# Designing a nanobody against an NLRP12-like protein

A tyrosine ends the target chain, closing a short strand that lies beside a helix. This strand and helix form the binding site on a NACHT, LRR and PYD domains-containing protein 12-like sequence, possibly one domain of the full protein. All structures and effects described here come from computation, not experiment.

Target: MLQMSEEPLDELNAMKYNTSYEGRRRLIPAVINCRKALFSGCNLSDQHCEIVSSALQSSNCVLRELDLSNNDLQDSGVKFISDGLKNPNCQLQILRY

Starting nanobody: QVQLVESGGGLVQAGGSLRLSCAASGRTRIGLDMAWFRQAPGKEREFVAAVLLDDSTYYADSVKGRFTISRDNAKNTVFLQMNSLKPEDTAVYYCAASEVYDRDVGEEYFDYWGQGTQVTVSS

The predicted pose of the binder on its target:
Amino acid sequence: MLQMSEEPLDELNAMKYNTSYEGRRRLIPAVINCRKALFSGCNLSDQHCEIVSSALQSSNCVLRELDLSNNDLQDSGVKFISDGLKNPNCQLQILRY
Amino acid sequence: QVQLVESGGGLVQAGGSLRLSCAASGRTRIGLDMAWFRQAPGKEREFVAAVLLDDSTYYADSVKGRFTISRDNAKNTVFLQMNSLKPEDTAVYYCAASEVYDRDVGEEYFDYWGQGTQVTVSS
Repeated sequence: MLQMSEEPLDELNAMKYNTSYEGRRRLIPAVINCRKALFSGCNLSDQHCEIVSSALQSSNCVLRELDLSNNDLQDSGVKFISDGLKNPNCQLQILRY
Repeated sequence: QVQLVESGGGLVQAGGSLRLSCAASGRTRIGLDMAWFRQAPGKEREFVAAVLLDDSTYYADSVKGRFTISRDNAKNTVFLQMNSLKPEDTAVYYCAASEVYDRDVGEEYFDYWGQGTQVTVSS
């Protein structure tokens, strides 16, 4: 699992790190330390959206673009994300879902 | 997969009011960015109002204070309350939706469009 470093990553692409869904999903907490995160088609759930939402609300989060498309996030997952977007700390500019 | 159906258009006297509705149906109805655009004869389609995934709202300068965009509790129907209507508001009004949240709202970000509803404001 990626850890926070002194320099944030420009891009985290889950497809580059592991061919398994479980390996890719374990990268979700690392979104806080990257500018762009690509998790399309990673079989994510609303639980991962809750983790993302918490990251978006942190003043340490530098995430600007996030791709969660092609995951069955459910209405509850979209609600977690919506709540995170409302937080004044959130710097996210583009979300694909 | 998202289908948009507008309603509520019609003929109204200047100074009057209309309320437009746009119902989204299909797989991804909740949480869409939704907007109204309009196109008068011989003019380019122009932005009117939007409500985004975070519930923020935006309006074109020409309609601020007269038009109000809102959304139902289920977030699958958007409304445009149009008050103090002027002949210049005469246009076909289009509902638009996007599954992409983007704080820089532009016409090119909307993937789904309704068929439009005619609003005619007579003097």

Residues are numbered sequentially along each chain, without an antibody numbering scheme. At the start, the nanobody's CDR3 pairs with the target strand around L95, CDR2 meets the helix at S82, L85 and K86, and CDR1 reaches D75 and the terminal Y97. Every mutation is in the nanobody, and each variant is built on and compared with the running best.

## 1. I30L+G31R

What happens when CDR1 swaps isoleucine for leucine and glycine for arginine?

Result: The variant ranks better and becomes the running best. Position 30 gives up packing on target D75 and only grazes V78 and Y97. R31 keeps the backbone hydrogen bond to Y97 and adds packing on V78 and K79, so its long side chain plausibly covers helix surface that glycine cannot.

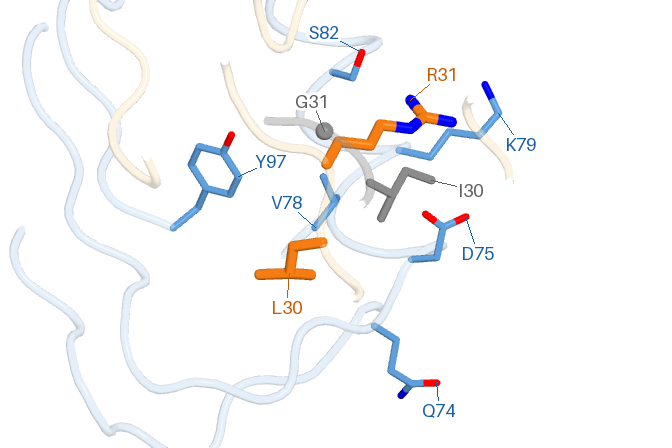
G31R and I30L near target D75, V78, K79 and Y97, with old side chains gray, new ones orange and target residues blue. In every panel, a dashed line is a polar contact in that particular model; some don't hold up in repeat predictions, and the text doesn't count them.

## 2. S56R+T57L

Do two CDR2 positions without steady target contacts matter?

Result: The pair is predicted to stabilize the complex greatly and is carried forward. R56 only brushes target L85, and L57 makes no lasting contact. Elsewhere, nanobody D102 gains packing on I94 and R103 a hydrogen bond to the C90 backbone, although R31 nears the like-charged K86. The benefit may be indirect.

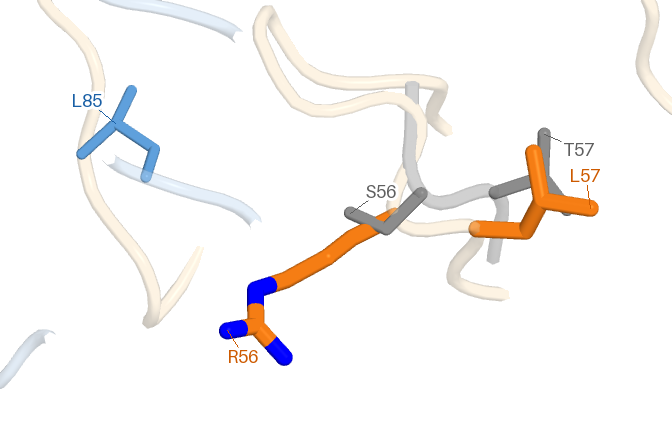
S56R and T57L with target L85.

## 3. Y101F+D102L

How does a more hydrophobic CDR3 fare along the strand?

Result: It is predicted to bind far more weakly. F101 keeps the tyrosine's packing on target L85 and L95 and its backbone pairing with L95, while L102 still rests on I94. Nanobody R103 loses its bond to C90, but the contacts explain little of so large a drop.

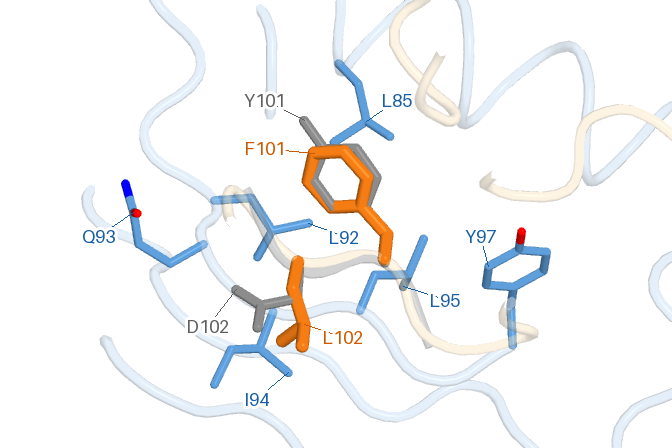
Y101F and D102L beside target L85, I94 and L95.

## 4. R31T+L53P

What do threonine in CDR1 and proline in CDR2 do against the helix?

Result: The variant is much less likely to bind, by the model, which finds no reliable pose. L53 ordinarily packs on target S82, L85 and Y97 and hydrogen-bonds to S82 through its backbone. Proline lacks an amide hydrogen and restricts the loop, while threonine lacks arginine's reach. Either could be responsible.

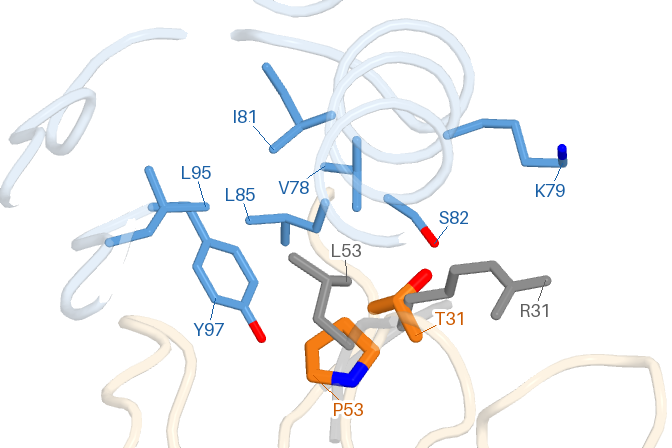
L53P and R31T, laid onto the earlier pose, near target V78, S82, L85 and Y97.

## 5. E99L+D102E

What if CDR3 trades one acidic residue for leucine and lengthens another?

Result: This ranks worse. L99 preserves the backbone pairing with target Y97 and adds packing on it, but E102 only skims Q93 and I94, where aspartate sat against I94. An added contact does not guarantee a gain overall.

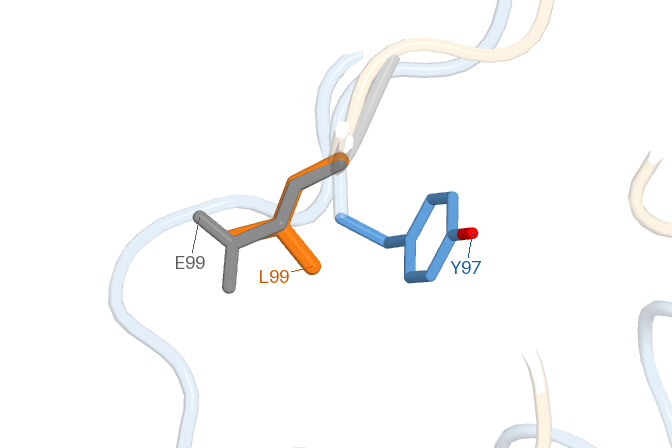
E99L beside target Y97.

## 6. D104Y+Y109F

How do these aromatic substitutions later in CDR3 perform?

Result: They are predicted to be harmful. Y104 packs on target Q93, which aspartate hardly reached, and F109 packs on I94, where tyrosine only grazed I94 and R96. The closer contacts do not explain the loss.

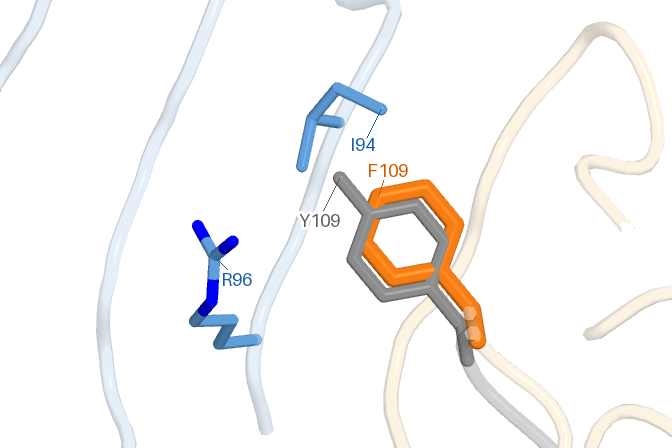
Y109F near target I94 and R96.

## 7. D33Y+D102N

What follows from replacing aspartates in CDR1 and CDR3 with neutral residues?

Result: The complex is predicted to be strongly destabilized. Position 33 loses its backbone hydrogen bond to target Y97, and N102 keeps only faint contact with Q93 and I94. CDR2 also shifts: D54 gains packing on S82 and K86, while L53 loses it on S82 and D55 on K86. The bulky tyrosine may disturb the neighbouring loops.

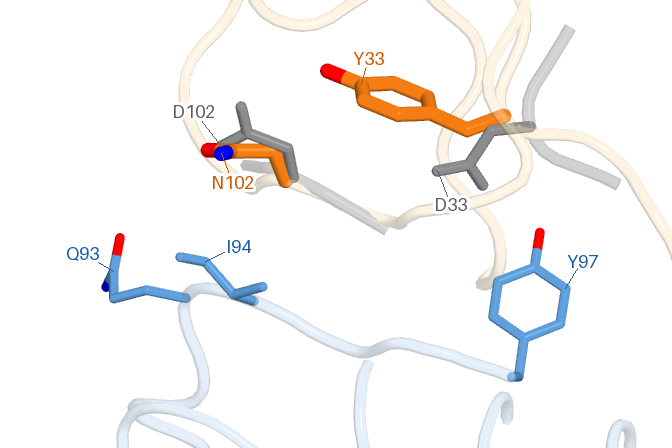
D102N and D33Y near target Q93, I94 and Y97.

## 8. E99Y+V100Q

How do tyrosine and glutamine fare opposite the end of the strand?

Result: The variant ranks far worse and has no trustworthy pose. In the running best, E99 pairs with the backbone of target Y97 and V100 packs on R96. Valine favors an extended backbone, so its loss could loosen the pairing, though the new ring may also interfere.

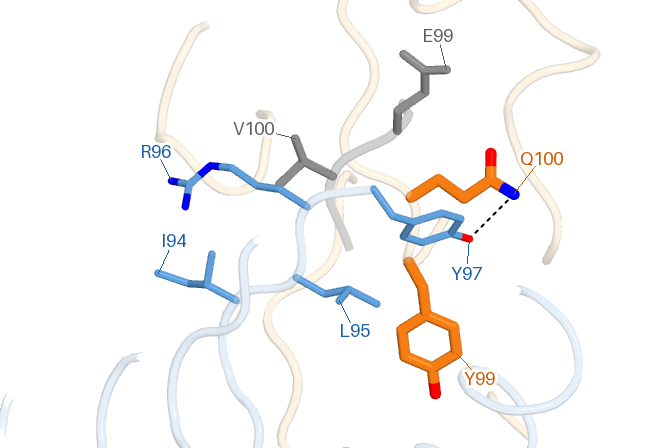
V100Q and E99Y beside target R96 and Y97.

## 9. V100Y+D102L

What about a ring at position 100, with leucine at 102?

Result: Predicted binding is much weaker. Y100 still packs on target R96 and L102 on I94, but nanobody D33 and E99 both lose their backbone hydrogen bonds to Y97. Side-chain contacts can survive while the nearby backbone fit deteriorates.

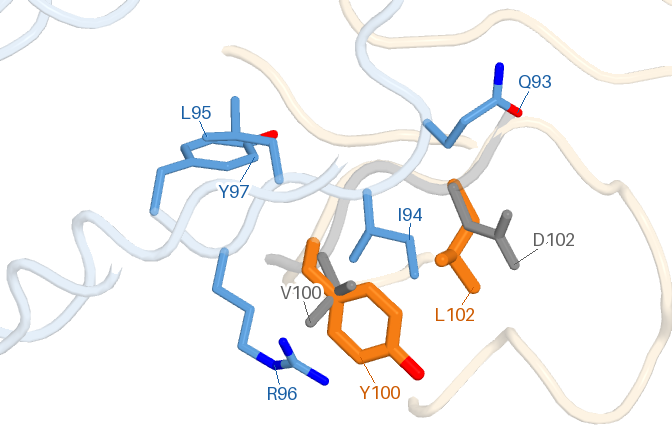
V100Y and D102L along target I94, R96 and Y97.

## 10. V100F+D102S

Does phenylalanine with a small serine behave differently?

Result: This pair is also predicted to be very harmful. F100 spreads over target I94 and R96, S102 scarcely reaches Q93 and I94, and nanobody D33 again loses its bond to Y97. A ring may be too large here, but both aromatic variants also remove D102.

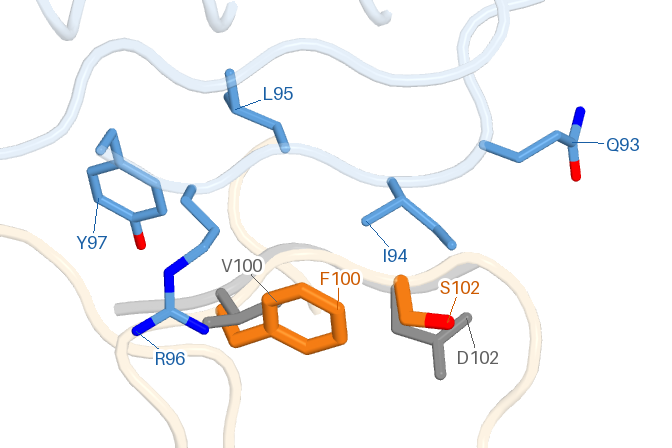
V100F and D102S along target Q93, I94 and R96.

## 11. D55N+V100L

What do two modest substitutions in CDR2 and CDR3 do together?

Result: By the model, binding becomes far less likely, and no dependable pose emerges. Asparagine cannot form the salt bridge that D55 makes with target K86. Leucine, opposite R96, lacks valine's branch next to the backbone. Their effects cannot be separated.

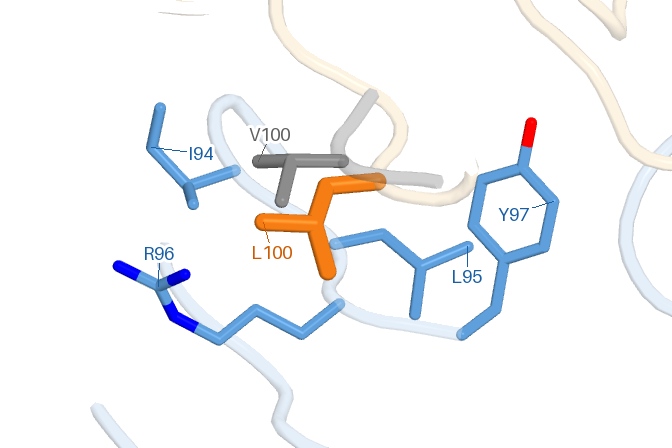
V100L, laid onto the earlier pose, near target I94 and R96.

## 12. D33E+R103T

What happens with a longer acid in CDR1 and threonine in CDR3?

Result: The variant ranks much worse. E33 loses the backbone hydrogen bond to target Y97. T103 keeps packing and backbone pairing with Q93 but lacks arginine's hydrogen bonds to the C90 and L92 backbones. The hold on both ends of the strand appears to loosen.

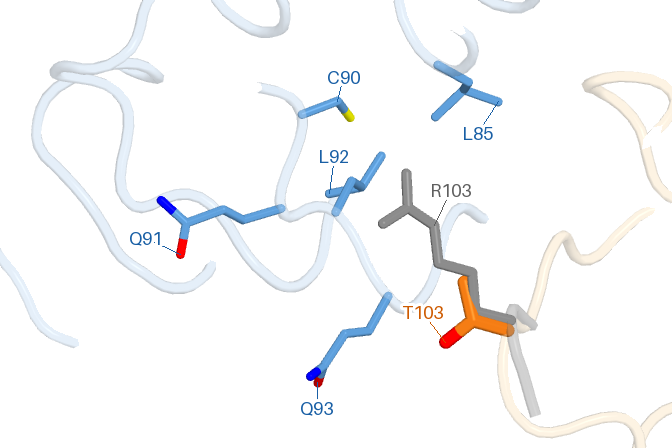
R103T near target C90, L92 and Q93.

## 13. Y101E+R103G

How do glutamate and glycine serve in the paired stretch of CDR3?

Result: They are predicted to destabilize the complex severely, leaving no credible pose. Glutamate would put a charge against the hydrophobic target residues L85 and L95, which Y101 covers. Glycine removes the side chain that lies on Q93 and makes the loop more flexible.

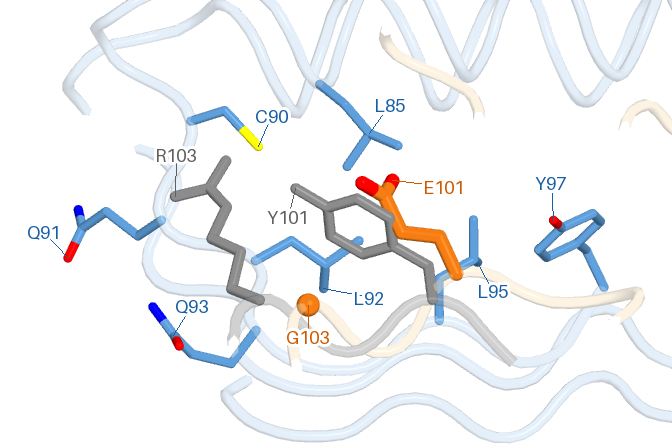
Y101E and R103G, laid onto the earlier pose, near target L85, Q93 and L95.

## 14. D33N+D54N

What if aspartates in CDR1 and CDR2 become amides of similar size?

Result: The variant is predicted to bind more tightly and becomes the running best. N33 hydrogen-bonds to target Y97 through its side chain, where D33 used its backbone, and N54 keeps the packing on L85. Neutral amides may sit more comfortably beside these hydrophobic side chains. Nanobody R103 loses its bond to L92, which therefore seems dispensable.

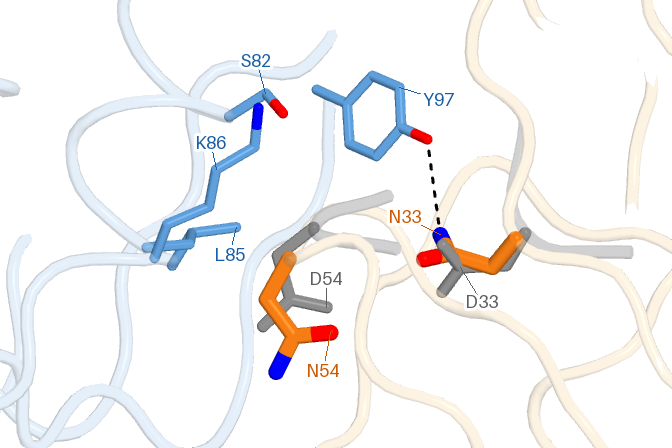
D54N and D33N near target L85 and Y97.

## 15. D55E+V100I

What does one extra carbon at each of these positions do?

Result: The pair is predicted to be harmless, ranking about the same, and is not carried forward. E55 retains the packing and salt bridge with target K86, and I100 still packs on R96. Unlike D55N+V100L, this pair preserves both the charge and the branch next to the backbone, which may explain the tolerance.

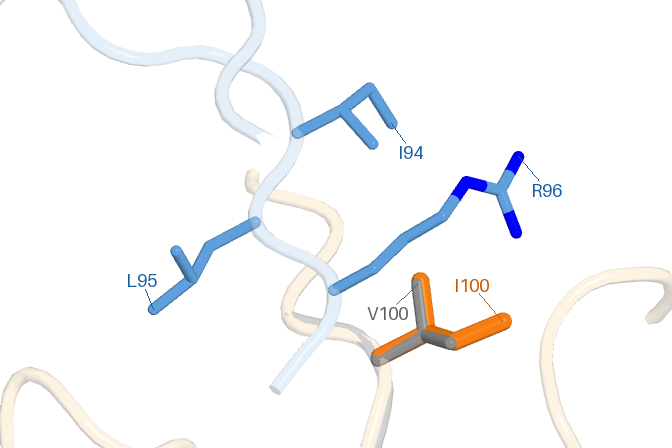
V100I near target I94 and R96.

## 16. L32F+D102G

How does a ring in CDR1 combine with glycine in CDR3?

Result: The variant ranks far worse. F32, like leucine, only grazes target Y97, while G102 loses contact with I94. Nanobody N54 gains packing on K86, but N33 and E99 lose their hydrogen bonds to Y97, and R103 its backbone pairing with Q93. Glycine may leave CDR3 too flexible to stay aligned.

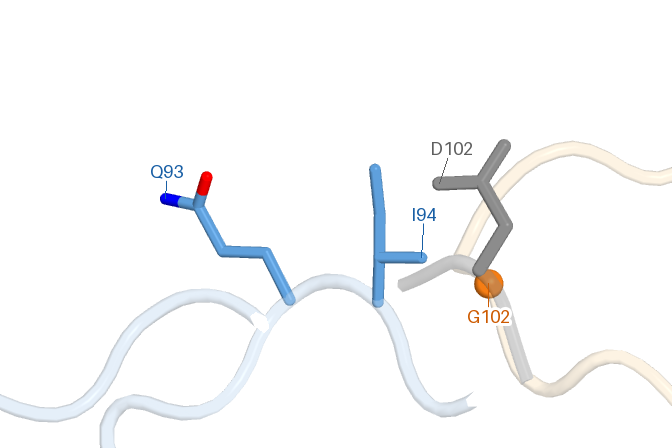
D102G near target Q93 and I94.

## 17. S98N+R103K

What do two conservative CDR3 substitutions do at opposite ends of the strand?

Result: They are predicted to be harmful. N98 touches target Y97 as lightly as serine does, and K103 keeps the packing and backbone pairing with Q93. The contacts offer no clear reason for the decline.

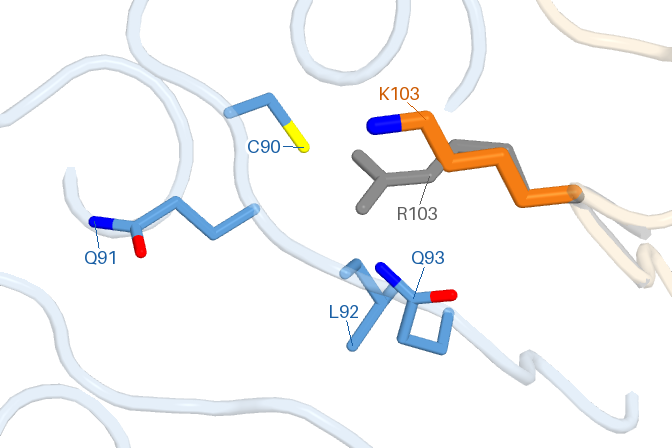
R103K near target C90, L92 and Q93.

## What this target wants

The best design is variant 14, carrying I30L+G31R+D33N+D54N+S56R+T57L. It ranks far better than the start, with a confidently predicted interface.

Final nanobody: QVQLVESGGGLVQAGGSLRLSCAASGRTRLRLNMAWFRQAPGKEREFVAAVLLNDRLYYADSVKGRFTISRDNAKNTVFLQMNSLKPEDTAVYYCAASEVYDRDVGEEYFDYWGQGTQVTVSS

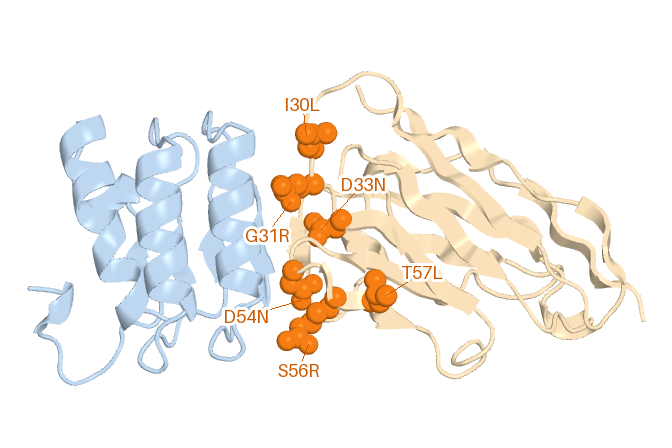
The final complex, with the target pale blue, the nanobody pale orange and side chains that differ from the start as orange spheres.

The predictions favor an extended CDR3 whose backbone at E99, Y101 and R103 pairs with target Y97, L95 and Q93. They favor valine or isoleucine at 100 against R96, tyrosine at 101 over L85 and L95, aspartate at 102 against I94, and arginine at 103 along Q93.

On the helix side, they favor nanobody L53 against V78, S82, L85 and Y97, an acid at 55 for K86, and R31 along K79. Asparagines suit position 33, beside Y97, and position 54, beside L85. R56+L57 brings the largest predicted gain despite little direct contact.

The changes to avoid are replacing D102, putting rings at 100, proline at 53 or a charge at 101, and removing the acid at 55. Because every mutation is tested alongside another, these preferences are inferences from pairs.